The target was a COMM domain-containing protein from Cicadomorpha.

Target sequence: MRFRFCGDGDCPDWILAQINTLARTSSIKMKLLCQVVAESIVSETPINYEKAKKLTSDAKFDEEEVKAAVSALTYILTSTAKYGVSEAILSNELQQIGFPREHGQALCRVYSDQEAALTGHLRKVSLRTARLVDVKTTPRGAHCDMTLTYWSAETEREHTRSFTVSGDMMAVLLHDLKMCSDKLQSLENEI

Starting minibinder sequence: SEAEEAAETLKEIARLANRLRYRAVDKDLEEEIESILAYLKFALRNATGDDEDARLFAPLFSR

Backbone model:
Amino acid sequence: MRFRFCGDGDCPDWILAQINTLARTSSIKMKLLCQVVAESIVSETPINYEKAKKLTSDAKFDEEEVKAAVSALTYILTSTAKYGVSEAILSNELQQIGFPREHGQALCRVYSDQEAALTGHLRKVSLRTARLVDVKTTPRGAHCDMTLTYWSAETEREHTRSFTVSGDMMAVLLHDLKMCSDKLQSLENEI
Amino acid sequence: SEAEEAAETLKEIARLANRLRYRAVDKDLEEEIESILAYLKFALRNATGDDEDARLFAPLFSR
Repeated sequence: MRFRFCGDGDCPDWILAQINTLARTSSIKMKLLCQVVAESIVSETPINYEKAKKLTSDAKFDEEEVKAAVSALTYILTSTAKYGVSEAILSNELQQIGFPREHGQALCRVYSDQEAALTGHLRKVSLRTARLVDVKTTPRGAHCDMTLTYWSAETEREHTRSFTVSGDMMAVLLHDLKMCSDKLQSLENEI
Repeated sequence: SEAEEAAETLKEIARLANRLRYRAVDKDLEEEIESILAYLKFALRNATGDDEDARLFAPLFSR
């Protein structure tokens, strides 16, 4: 069965396995645990496992269960934000995979409160998935080859991409590049 | 030459976008940055005369 919060894919089995574990806590403790996880993501700080352990102690989570629960909540929060899933869709899908209504609502409330911060964090991290290393131009008669070298965190390697631009289109490209540069510079000056 | 100027401008755009994304404090600013970078992506695609998206690539300017 396909879920929007999973990028229109199946929910991973290891997530499904954690639903019963998470259901052992009260919905209030579920909300607080979600907040601990969301704050760690947004602030880029290590997860406070001592607090997570305290919040789950009444339900007698062992250390492995605490880590698995935190990992599952991390996946749900980041994946939902990554795919831009609304609170309403998330609520329905959490119910479909078997979350008790109160626990799903607790997660959705935290997601709704933190959505902008989660999205902003993911955009910052995605900027780091690739970066421009170099741009070279090679004349080729009436055309020019442009070769971009970039680093990809996904492959952990440098890659090159080349494309050919006619002389007429180079003038158009340069105009468009200058417009983009000017707009970005204006935004930076406003901050 | 225009080609060399374009290469330098493209590198400057990448530096600016990187700094701005780290400094962005709200969703409206982030959306404006991504909109400018989306326009750049189309500008690169138009300059090649190639409608195929994978070759134009966008690892520098999109997810």

All structures and binding effects here were predicted by computation, and none is an experimental finding.

Against the target, the L16K/R45L/N46K variant was predicted to perform better than the starting binder, and it became the working design. In helix 1, K16 kept the leucine's contacts with target L184 and Q185 and added hydrogen bonds to S181 and Q185. In helix 2, N46 had only grazed target M169, whereas K46 formed salt bridges with E64 and D176. L45 reached target Y49, where the arginine had lacked a steady partner. Any of these swaps could have contributed.

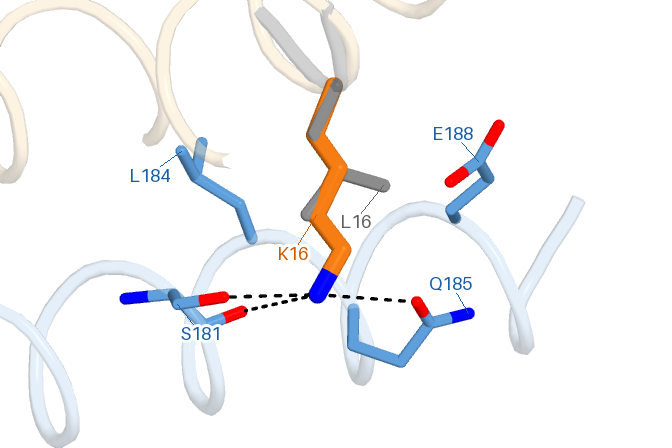
L16K near target S181, L184, Q185 and E188, with the old side chain gray, the new one orange and target residues blue. Dashes in these pictures mark polar contacts in a single prediction; the text goes by what most predictions agree on, which may be fewer bonds.

With the working design as the baseline, I33V left predicted affinity about level and was not kept. This helix 2 position exchanged a faint touch on target L187 for packing against L184, a modest change between similar branched side chains.

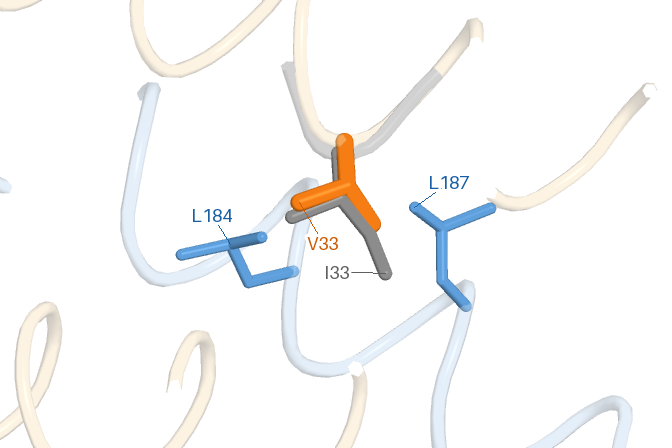
I33V beside target L184 and L187.

F61A rendered the binder far less potent in the predictions and was dropped. Neither residue at this helix 3 position touched the target steadily, yet the pose shifted and binder I36 and L56 lost contacts. The ring may have supported the binder's own fold.

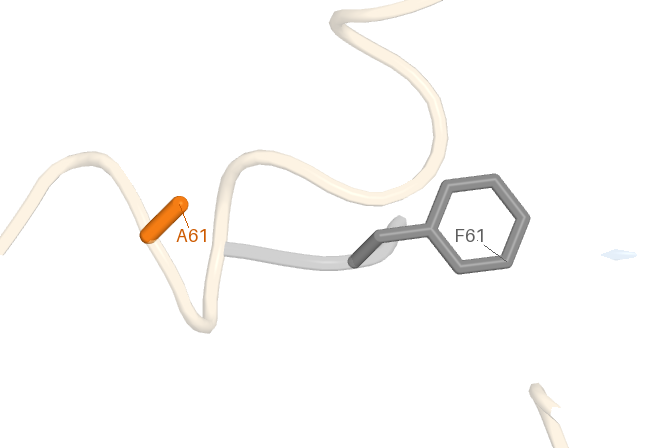
F61A, with no target residue close enough to be drawn.

The R55D form was predicted to perform on a par with the working design and was set aside. The helix 3 arginine had hydrogen-bonded to target S40 and the T45 backbone, while aspartate only brushed R161. Those bonds appeared dispensable.

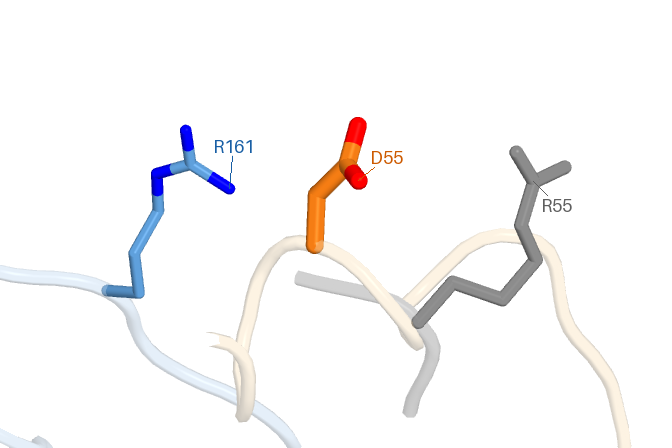
R55D near target R161.

R23K/E32Y/F57L lowered predicted affinity relative to the working design and was discarded. Binder K23 still touched target I191 but lacked the arginine's salt bridge to E188. Y32 stayed against target L187 and removed a like-charge pairing with E190, and L57 retained the phenylalanine's partners, L148 and F163. The lost bridge was a doubtful explanation, since it had also vanished harmlessly with I33V and R55D.

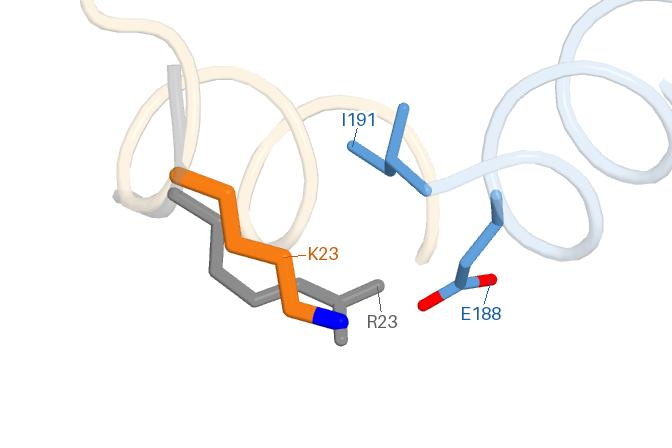
R23K beside target E188 and I191.

A43D made the binder less potent in the model and was not kept. The small helix 2 alanine had rested against target D176, so aspartate brought negative charges together. Repulsion probably explained why the pose moved and binder Y39 lost its hold on target D176 and C180.

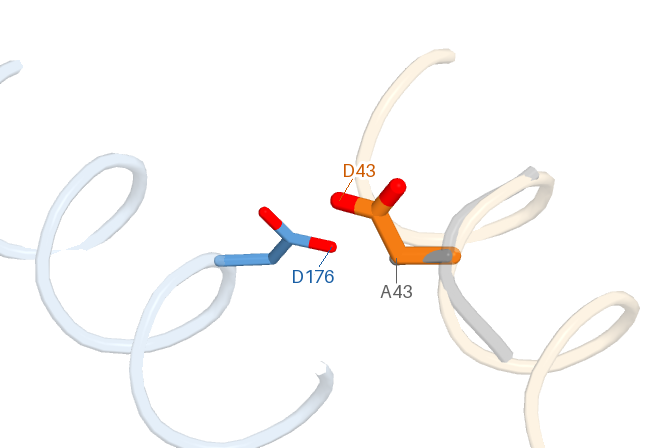
A43D next to target D176.

The K46P form was predicted to perform far worse than the working design and was dropped. The lysine's salt bridges to target E64 and D176 and its contact with V172 gave way to a faint touch on M169. Proline also lacks the backbone hydrogen that a helix needs, so it may have distorted helix 2.

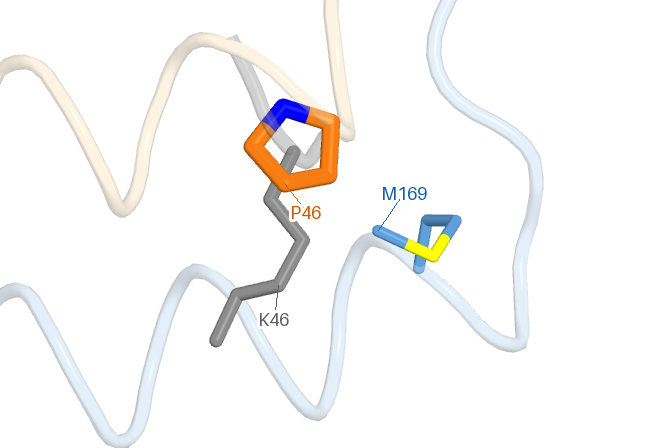
K46P near target M169.

Measured against the working design, L10A sharply lowered predicted affinity and was discarded. The helix 1 leucine had spanned target V135, on a strand, and L177, on a helix. Alanine reached only L177 and the pose shifted, suggesting that this hydrophobic gap needed a larger side chain to fill it.

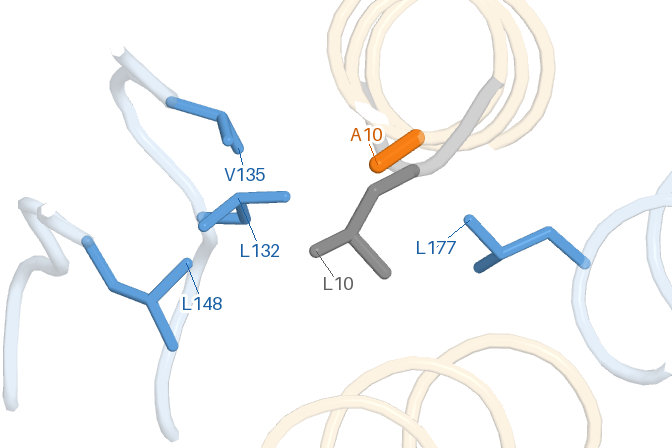
L10A among target L132, V135, L148 and L177.

P59K rendered the binder more potent in the predictions and joined the working design. The helix 3 proline had scarcely reached target A130, whereas lysine lay against R128. With both side chains positive, charge attraction could not explain the gain. Packing by the lysine's long carbon chain, or a backbone freed of proline, seemed more likely.

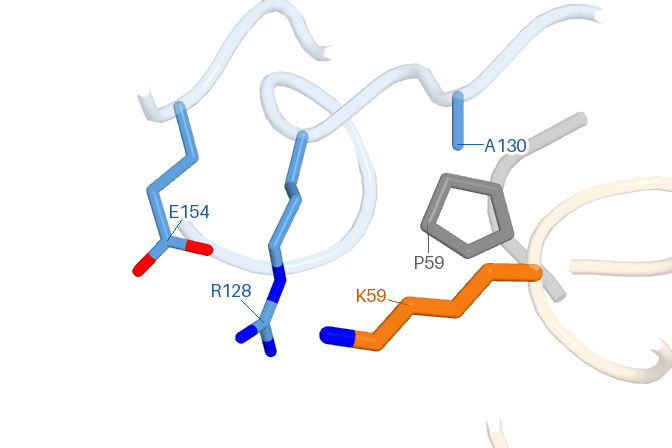
P59K near target R128, A130 and E154.

Against the target, A3S/A14F/F57Y was predicted to do worse than the working design, and it was not kept. Binder S3 retained target T137, C144 and M170, and F14 found no partner beyond the alanine's L132. Y57 kept target F163 but lost L148. New hydroxyls in largely nonpolar surroundings may have been costly, though no swap was isolated.

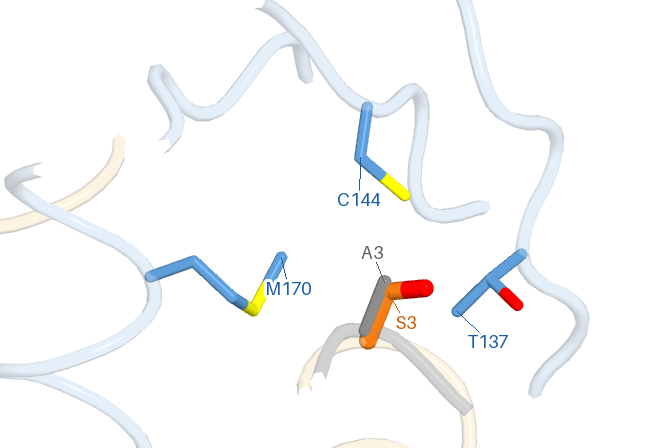
A3S beside target T137, C144 and M170.

A6V/L20F/K46Q held predicted affinity at the working design's level and was set aside. In helix 1, V6 added target M170 and L177 to the existing L174 contact, and F20 added I191 to L184, L187 and E188. Q46 gave up the salt bridge to target D176. Extra packing may have offset that loss, or the bridge mattered little and K46P had suffered mainly from the proline itself.

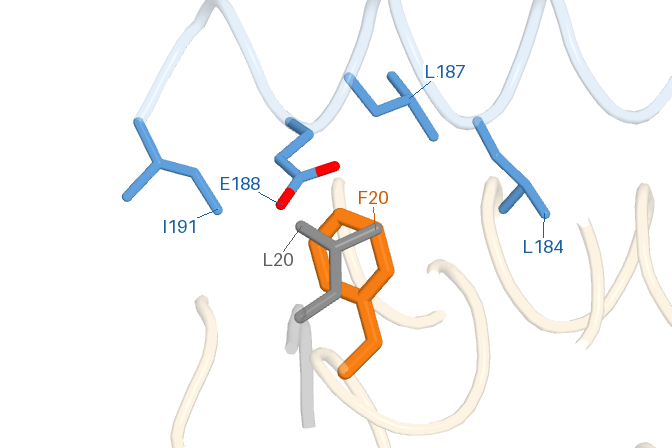
L20F among target L184, L187, E188 and I191.

L10E/R23P/F57G left the binder far less potent in the predictions and was dropped. The model found no reliable bound arrangement, so new contacts could not be read. The swaps put a charge where leucine had met target V135 and L177, introduced proline into helix 1, and removed the ring that had touched target L148 and F163. Each was plausibly harmful.

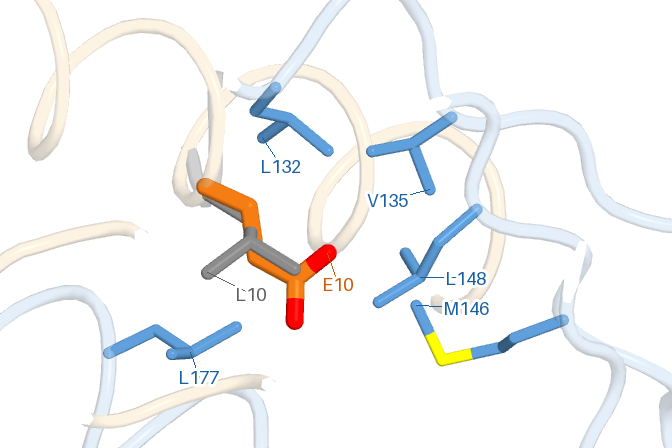
L10E laid onto the earlier pose, among target L132, V135, M146, L148 and L177.

The E2V/R19E/L56Y form was predicted to match the working design and was not adopted. Binder V2 kept target L174 and traded A171 for M170, while Y56 retained Y150 and R161. E19 turned a salt bridge with target E188 into a like-charge pairing. However, binder K16 left S181 and paired with E188, perhaps compensating.

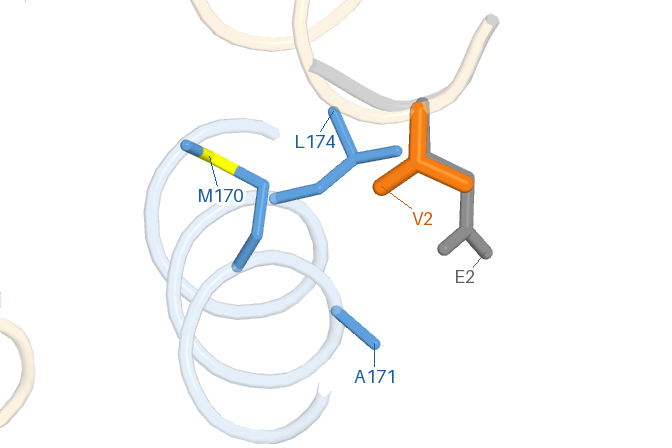
E2V near target M170, A171 and L174.

With the working design as the baseline, T48S raised predicted affinity and was carried forward. Both threonine and serine lay against target F163 from the end of helix 2, and binder R23 lost its bridge to target E188. The contacts did not explain the gain.

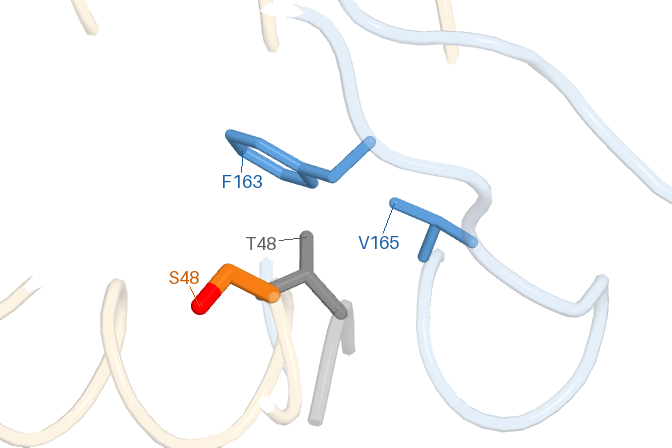
T48S beside target F163 and V165.

A14S/Y39E/D51V rendered the binder neither more nor less potent in the model and was not kept. Binder S14 stayed against target L132, and position 51 had no steady target contact before or after. E39 gave up the tyrosine's hydrogen bond to target D176 and its packing against D176 and C180, but formed a salt bridge with K183, possibly an even trade.

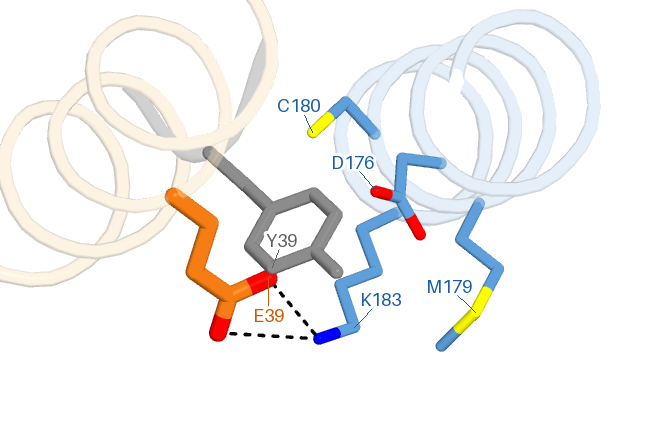
Y39E near target D176, M179, C180 and K183.

The best design carried L16K/R45L/N46K/T48S/P59K and was predicted to bind far better than the start, with a confidently modelled interface.

Final sequence: SEAEEAAETLKEIARKANRLRYRAVDKDLEEEIESILAYLKFALLKASGDDEDARLFAKLFSR

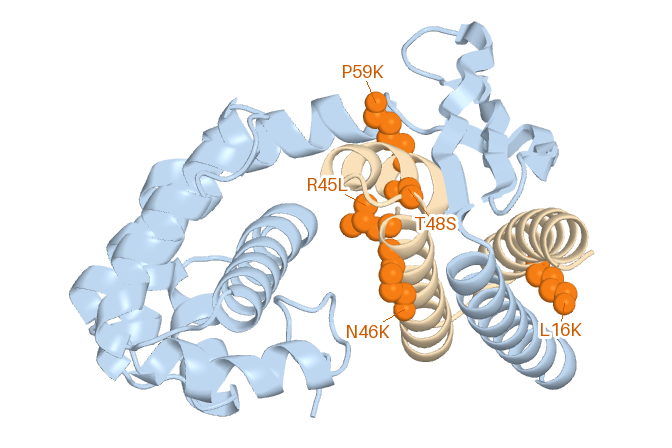
The final complex, with the target pale blue, the binder pale orange and side chains that differ from the start as orange spheres.

Overall, the predictions favored a hydrophobic face against the target's helix from L173 to L187 and its neighboring strands. Binder position 10 had the clearest need for a sizeable nonpolar side chain, bridging target V135 and L177. Binder I13, L20 and I36 covered the area around target L184, and L56 and L60 met Y150, although none was tested alone. Phenylalanine was favored at binder position 61 despite having no steady target contact. Every variant that replaced F57 fared worse, but always alongside other swaps.

Around that core, the predictions favored lysine at binder position 59 by target R128, serine at 48 by F163, and, as a group, K16, L45 and K46, whose lysines reached polar and acidic target residues. Binder positions 33 and 55 tolerated the swaps tried, and the salt bridge from R23 appeared optional. The changes to avoid were an acid at binder position 43 facing target D176, proline within helix 2, and trimming L10 or F61 to alanine.